# Mutating a minibinder against a thiaminase-2/PQQC domain-containing protein

Target, a thiaminase-2/PQQC domain-containing protein: MIDTFNRTGPLMEASSYPAWAQKLIQDCSESKRRVVEHELYQRMRDNTLSAKTMRHYLIGGWPVVEQFALYMAQNLTKTKFARHPGEDMARRWLMRNIRVELNHADYWVHWARAHGVSLEELQAQNVPPELHALSHWCWHTSSADSLIVAIAATNYAIEGATGEWSAVVCSTGVYAAAFPEEERKRAMKWLKMHAQYDDAHPWEALEIICTLAGMNPSKALQVELRQAVCKSYDYMYLFLESCMRLEKEKAPAVMRERQARVASEA

Starting binder, an 81-residue helical minibinder: MSSIDEIIEKLIDLIEEFFEFVEDDEDGDDLVAVFILVLIAGLRRIRSSDNEDDIIDLLENLYQILREIFEIVKEEKRERQ

Modelled complex:
């Protein structure tokens, strides 16, 4: 007998899912909140983030964006036909959504270009190693973890948080208005796609997770899922904190004294 | 011919048939990219396995996944015509 889950309530309501899944959402909610509500995204929304930090963000995020379709393809190869309803659901979902993700990389390149970041700079990755922890985690979980854990870490957690912070950045129109009108649509494509497209997307991933796990997953699986989801949020947080340290960096005292001397000698 | 050899031959035939079918079909380029990406991912998993029964299972599964992508490509081409 195959333990599974069949949703009968609305897709985008937590109450439609098993109690264990509602607890998963609750247990990871603070980790998610500090990503989605992060100061970096507030400053991006308000167009008050420095050009240096904006460039750093776009460069550091590139590996995850470039590789996301590959993470999904690796998860697809973990599915076996007719073994479990959740695997069949995952397979069909992944086939549809890999092609969507392949186009997202180009939109990021356009966004980066709008901030003067070239493809060569995206490829060069001259950023602190903290920004690479997220992509290393995604690669690890998609390569080494089970289908359910990898989908939870990537398609549920990272895509879900990304849809929400993208919506925050887009919410006032201030960021978009800073681009010249003739460039705005192209520059904003990545953000707008994620802000609108991902409303249902993480809930579909949650449905797959619940279909795979059933109504009564083991305690060990529940812990594994919670740790993976929270780890994704925590690596996103580490990324954001690294960028904010750059944003708030002050010139060393020695440099300030030199600058003062130069100015007084004018 | 071993079971692995037979599955590999089926896979090669599928790949050849797929690329012959999509030749000059500009509208299907994203599904061609999906096919290639999944093929690469599947081969990586097979390469990392050292168990013959596991390799057979992975090869058969990869074949079935790629066949399903091909059927989507065929259906989308019919809908455009």
């Amino acid at each position: 007998m195959i333990d599974t889950f069949n949703r009968t309530g609305p897709l985008m309501e937590a109450s439609s899912y098993p109690a264990w899944a509602q607890k998963l959402i609750q247990d990871c909610s603070e980790s998610k909140r500090r990503v989605v509500e992060h100061e970096l995204y507030q400053r991006m929304r308000d167009n008050t983030l420095s050009a240096k930090t904006m460039r750093h963000y776009l460069i550091g995020g590139w590996p995850v964006v470039e590789q996301f379709a590959l993470y999904m393809a690796q998860n697809l190869t973990k599915t076996k036909f007719a073994r479990h309803p959740g695997e069949d659901m995952a397979r069909r979902w992944l086939m549809r959504n890999i092609r969507v993700e392949l186009n997202h990389a180009d939109y990021w390149v356009h966004w980066a270009r709008a901030h003067g970041v070239s493809l060569e700079e995206l490829q060069a990755q001259n950023v602190p190693p903290e920004l690479h922890a997220l992509s290393h985690w995604c690669w690890h979980t998609s390569s080494a973890d089970s289908l359910i854990v990898a989908i939870a870490a990537t398609n549920y957690a990272i895509e879900g948080a990304t849809g929400e912070w993208s919506a925050v950045v887009c919410s006032t129109g201030v960021y978009a208005a800073a681009f010249p009108e003739e460039e705005r649509k192209r520059a904003m494509k990545w953000l707008k796609m994620h802000a609108q497209y991902d409303d249902a997307h993480p809930w579909e991933a949650l449905e797959i997770i619940c279909t795979l796990a059933g109504m009564n997953p083991s305690k060990a699986l529940q812990v594994e899922l919670r740790q993976a989801v929270c780890k994704s949020y925590d690596y996103m947080y580490l990324f954001l904190e690294s960028c904010m340290r750059l944003e708030k960096e002050k010139a060393p005292a020695v440099m300030r004294e030199r600058q003062a001397r130069v100015a007084s000698e004018a | 011919m071993s079971s692995i050899d037979e599955i590999i031959e089926k896979l090669i035939d599928l790949i050849e048939e797929f690329f012959e079918f999509v030749e000059d079909d500009e509208d299907g380029d994203d599904l061609v990219a999906v096919f290639i990406l999944v093929l690469i991912a599947g081969l990586r998993r097979i390469r990392s396995s050292d168990n013959e029964d596991d390799i057979i299972d992975l090869l058969e599964n990869l074949y079935q996944i790629l066949r399903e992508i091909f059927e989507i490509v065929k259906e989308e081409k019919r809908e455009r015509q």

The site comprised two helical stretches of the target, around A69–K78 and R91–R99, and the T79–F81 loop between them. Binder helices 2 and 3 lay across it, with hydrophobic side chains in the middle and polar ones at the edges. All structures and binding outcomes here were computed, and none was measured. Each variant was built on the running best and compared with it.

## Polar contacts at the edges

R45E was predicted to destabilize the complex severely. Binder R45, on helix 2, had hydrogen-bonded to target T77, including its backbone, and rested against T77 and K78. Glutamate is shorter, oppositely charged and unable to donate those bonds, which may explain why no reliable pose emerged.

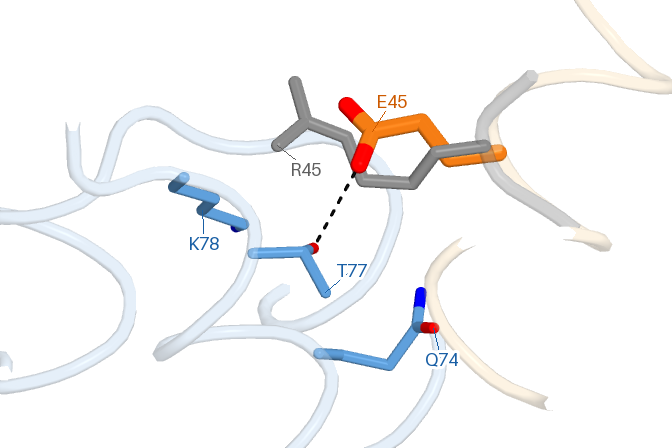
R45E near target Q74, T77 and K78, with the old side chain gray, the new one orange and target residues blue. Dashes in these pictures mark polar contacts in a single prediction; the description keeps to bonds found in a majority of the models.

For D30W with I72L, the prediction in a word was worse, and by a wide margin. Binder D30, on helix 2, had formed a salt bridge with target R99, whereas tryptophan leaned on target L102. On helix 3, leucine met target M95 and R99, where I72 had only grazed M95. The pose shifted, and binder L31 and V34 lost target R99. Neither mutation could be blamed individually.

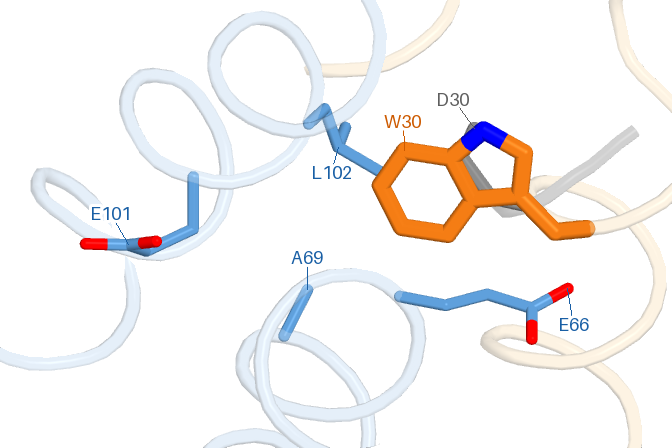
D30W near target E66, A69, E101 and L102, with the old binder overlaid on the new pose.

Checked in silico, D30L with E68R looked like a major downgrade. Leucine at 30 still touched target R99 but could not pair with its charge. Binder E68, on helix 3, had formed a salt bridge with target R91 and contacted F81 and M95; arginine met only target T77. Binder D57 also lost its salt bridge to target K80. Repulsion from target R91 was a plausible cause, though the mutations were not separated.

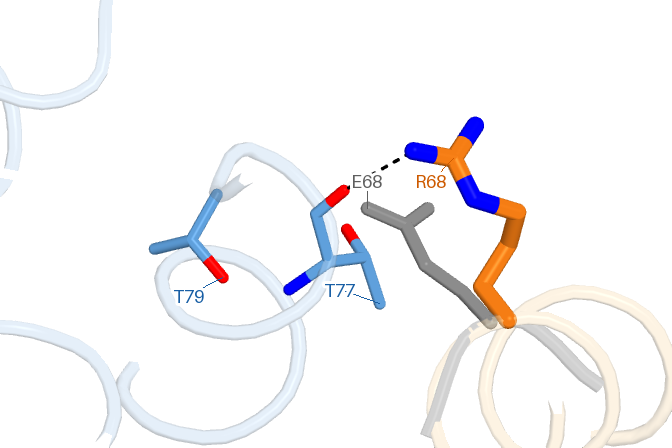
E68R near target T77 and T79, with the old binder overlaid on the new pose.

## The hydrophobic middle

For I65V, predicted binding showed a large loss relative to the running best. Binder I65, on helix 3, had nestled against target L76, F81 and M95, but valine, one carbon smaller, reached only L76. Binder V38 and E68 also lost contacts, suggesting that an underfilled patch loosened the packing around it.

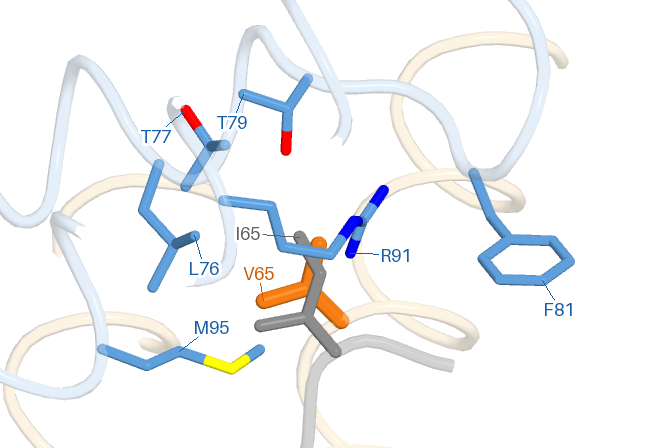
I65V among target L76, T77, T79, F81, R91 and M95.

A41F destabilized the modelled complex. Binder A41, on helix 2, had sat against target A73 and Q74. Phenylalanine kept both and added target L70 and W139, but binder L37 lost target A69 and A73, and binder R45 lost a hydrogen bond to target T77. The ring probably crowded a close approach between helices, so its added contacts came at its neighbors' expense.

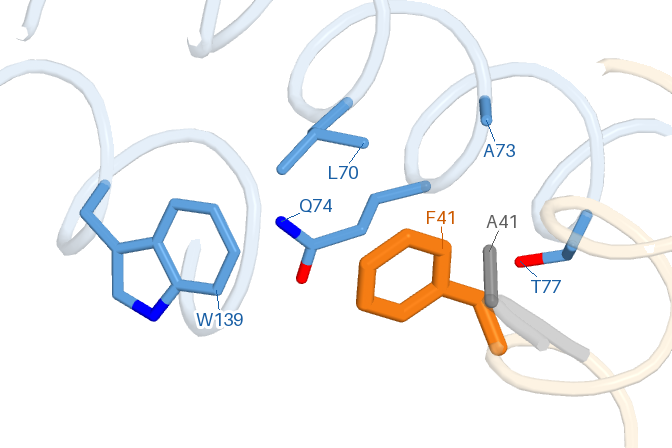
A41F beside target L70, A73, Q74, T77 and W139.

For I65L, the computed verdict was better, and it became the running best. Leucine kept target L76 and M95 and traded F81 for R91. On helix 2, binder L37 moved from target L70 and A73 toward L102, and binder V38 left target L76. Leucine is the same size as isoleucine but branches farther from the backbone. Together with the valine result, this suggested that the patch favored hydrophobic bulk held farther out.

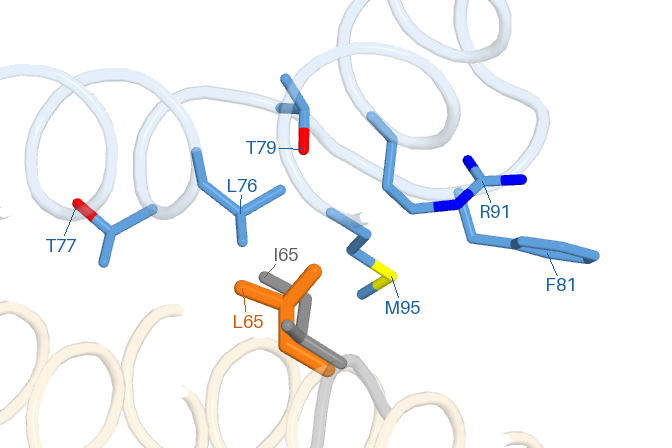
I65L among target L76, T77, T79, F81, R91 and M95.

## Around target R99 and the loop

In silico, E76Y looked like a steep downgrade. Binder E76, on helix 3, had formed a salt bridge with target R99. Tyrosine lay against that arginine and hydrogen-bonded to it, and binder L37 regained target L70. These contacts apparently could not replace a negative charge at this position.

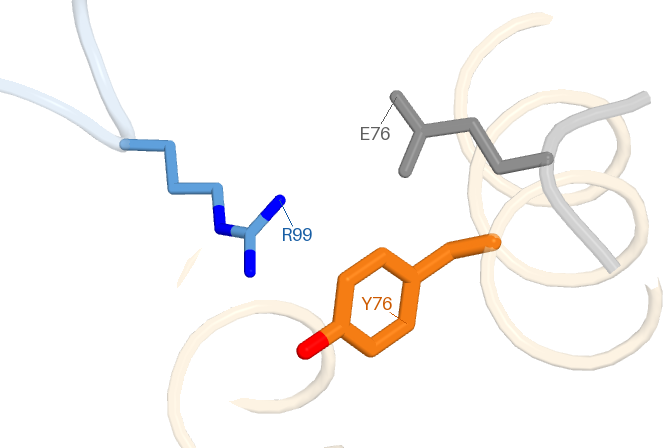
E76Y beside target R99.

With D30W and N61Y together, modelled binding fell far below the running best. Binder D30 had paired with target R99, while binder N61, on helix 3, had hydrogen-bonded to the backbone of target T77 and T79. A compact amide suits such backbone bonds, and tyrosine may have been too bulky. With two changes and no trustworthy pose, however, the cause stayed open.

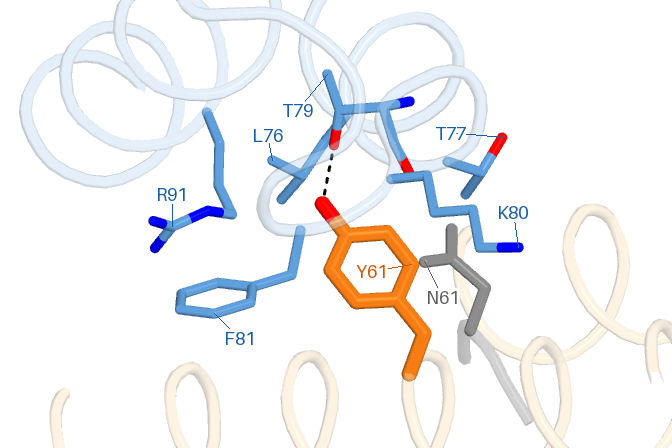
N61Y near target L76, T77, T79, K80, F81 and R91.

V34L with Q64R was predicted to stabilize the complex, and both mutations were carried forward with I65L. On helix 2, leucine kept valine's contacts with target I98 and R99 and added M95. On helix 3, arginine lay against target F81, which Q64 had only brushed in the running best. Binder A33 gained target L102, while binder L65 lost target M95. Leucine's extra reach and arginine's ability to lie along an aromatic ring could each have helped, but neither was tested alone.

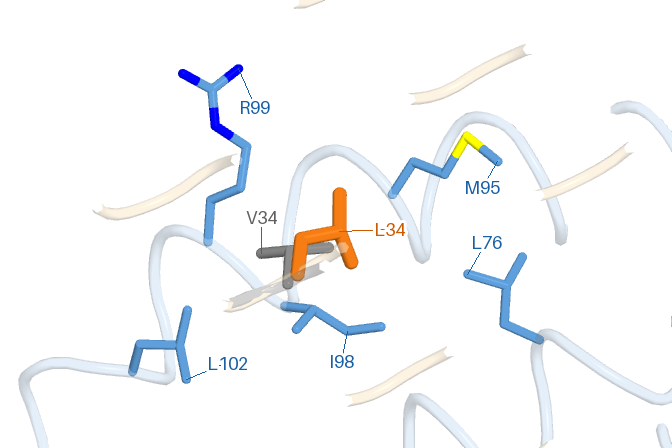
V34L among target L76, M95, I98, R99 and L102.

## The N-terminus and the helix faces

The prediction for S2P came down to one word, neutral, so the running best stayed. Neither serine nor proline in the binder's N-terminal loop made lasting contact with the target. Elsewhere, binder L65 regained target M95 and binder D57 lost its salt bridge to target K80, with no clear net effect.

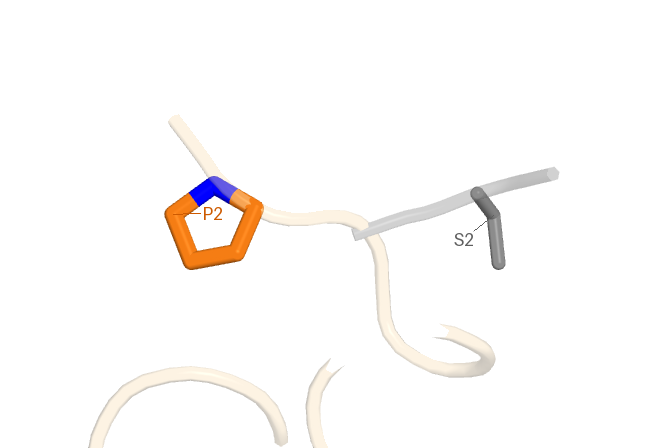
S2P, with the old binder overlaid on the new pose and no target residue close enough to draw.

Evaluated computationally, L37F with R44E looked like a downgrade. Both positions lay on helix 2. Phenylalanine touched the same target residues as leucine, A69, L70 and L102, so its bulk brought no new partners. Binder R44 had rested on target W139, whereas glutamate found no stable contact, and binder R45 lost its bond to the backbone of target T77. Either the ring or the charge reversal could have been responsible.

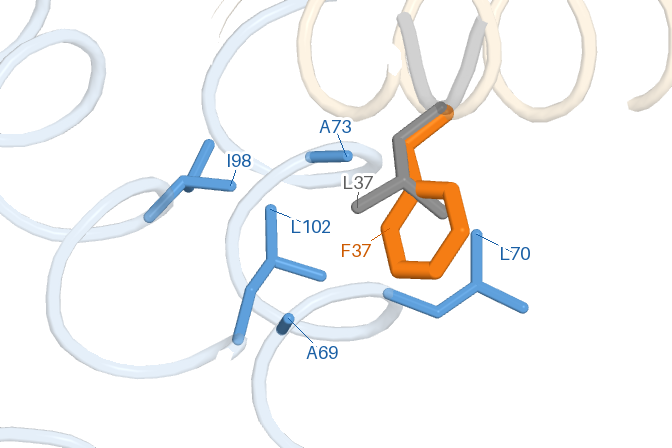
L37F among target A69, L70, A73, I98 and L102.

For I69F, the predicted result was a heavy loss of binding. Binder I69, on helix 3, had packed against target M95, which phenylalanine scarcely reached. Binder L65 and I72 picked up that methionine and binder L34 gained target L102, but binder D30 lost target R99 and binder A33 lost target L102. The rigid ring probably fitted poorly and rearranged the surrounding packing.

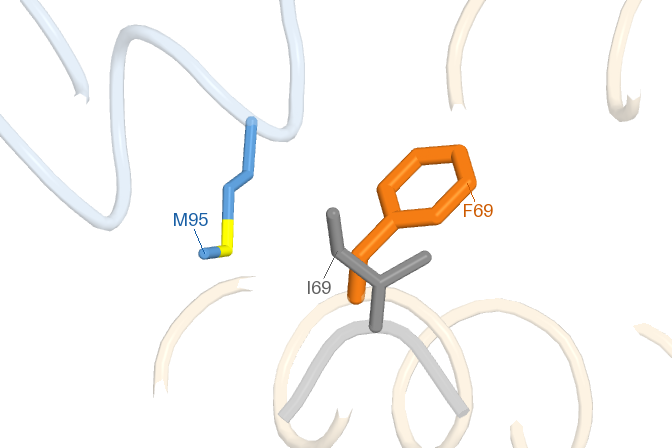
I69F beside target M95.

## The rim and helix 1

D30S left the modelled complex about as stable as before and was not kept. Serine replaced the salt bridge to target R99 with a hydrogen bond and stayed against that side chain, while binder A33 lost target L102. A charge at 30 thus seemed dispensable when a small polar residue took its place, so losing that salt bridge was unlikely to explain the earlier double mutants by itself.

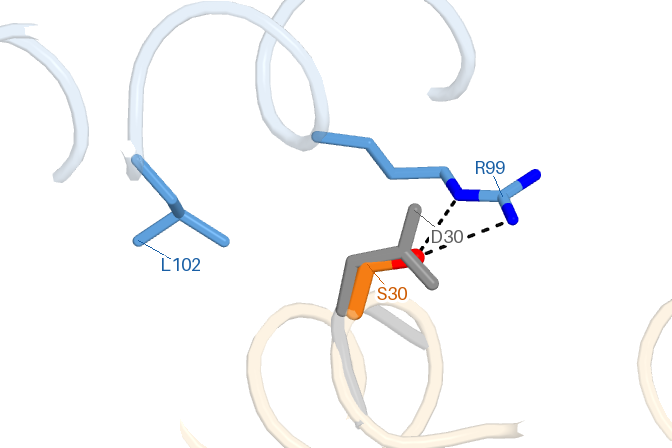
D30S near target R99 and L102.

Summed up in a word, L31A was predicted to be neutral, and it was not adopted. Binder L31, on helix 2, had leaned on target R99, which alanine hardly touched. Binder L65 regained target M95, and binder N61 lost its bond to the backbone of target T77. The leucine's contact appeared to contribute little.

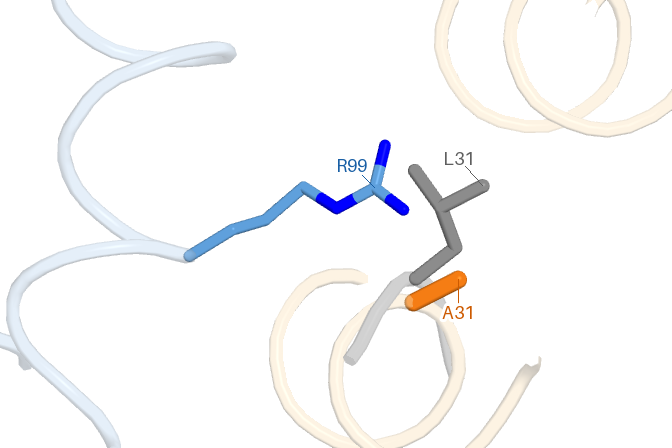
L31A beside target R99.

In silico, S3T with R44N looked like a wash, leaving the running best in place. Position 3, on helix 1, had no persistent target contact with either residue. Asparagine at 44 only skimmed target Q74 and W139, where arginine had packed against W139. That packing therefore seemed optional, and its loss an unlikely sole cause of the L37F with R44E result.

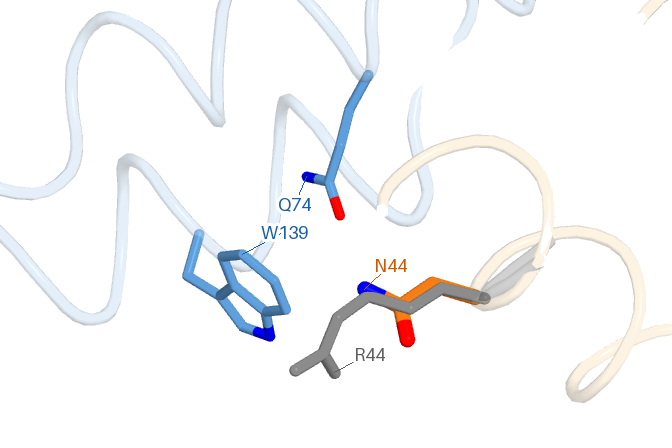
R44N near target Q74 and W139.

For E23G, computed binding was at parity with the running best, which was retained. Neither glutamate nor glycine at this helix 1 position engaged the target. Binder R44 lost target W139, again without evident cost.

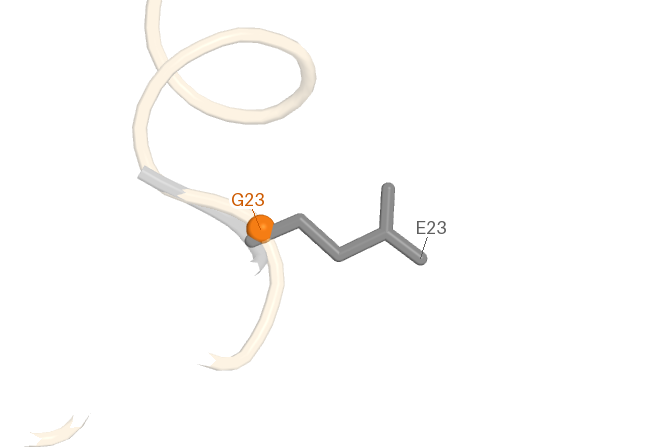
E23G, with no target residue close enough to draw.

## What this target wants from a binder

The best design overall carried V34L, Q64R and I65L. It was predicted to bind far better than the start, with a confidently modelled interface.

Its sequence: MSSIDEIIEKLIDLIEEFFEFVEDDEDGDDLVALFILVLIAGLRRIRSSDNEDDIIDLLENLYRLLREIFEIVKEEKRERQ

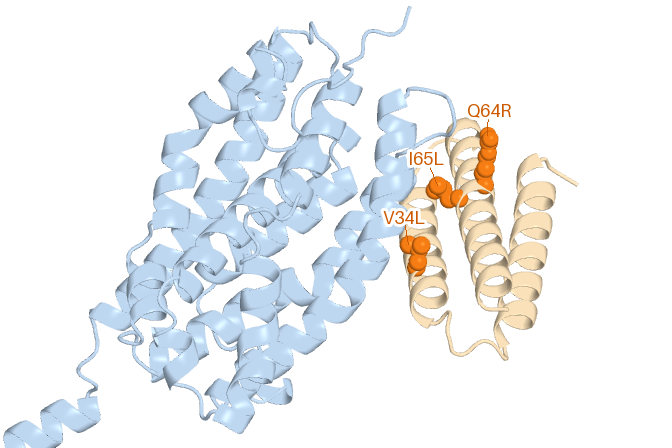
The whole final complex, with the target pale blue, the binder pale orange and side chains that differ from the start as orange spheres.

The predictions favored an aliphatic middle. Leucine was best of the residues tried at binder position 65, where it finally met target L76, F81 and R91. Binder I69 covered target M95, L37 lay against target A69, L70 and L102, and a small A41 suited target A73 and Q74. Leucine at 34, against target M95, I98 and R99, and arginine at 64, against target F81, were favored as a pair.

At the edges, the predictions favored binder R45 donating hydrogen bonds to target T77 and binder E76 pairing with target R99. The best model also kept binder N61 on the target's loop backbone and binder E68 paired with target R91, although both were changed only in double mutants. Position 30 accepted aspartate or serine, and the mutations L31A, S2P, E23G and S3T with R44N made little computed difference.

The predictions disfavored shrinking position 65, reversing the charge at 45, and placing the aromatic rings tried at 41, 69 and 76. Extra contacts from a larger side chain did not by themselves improve predicted binding.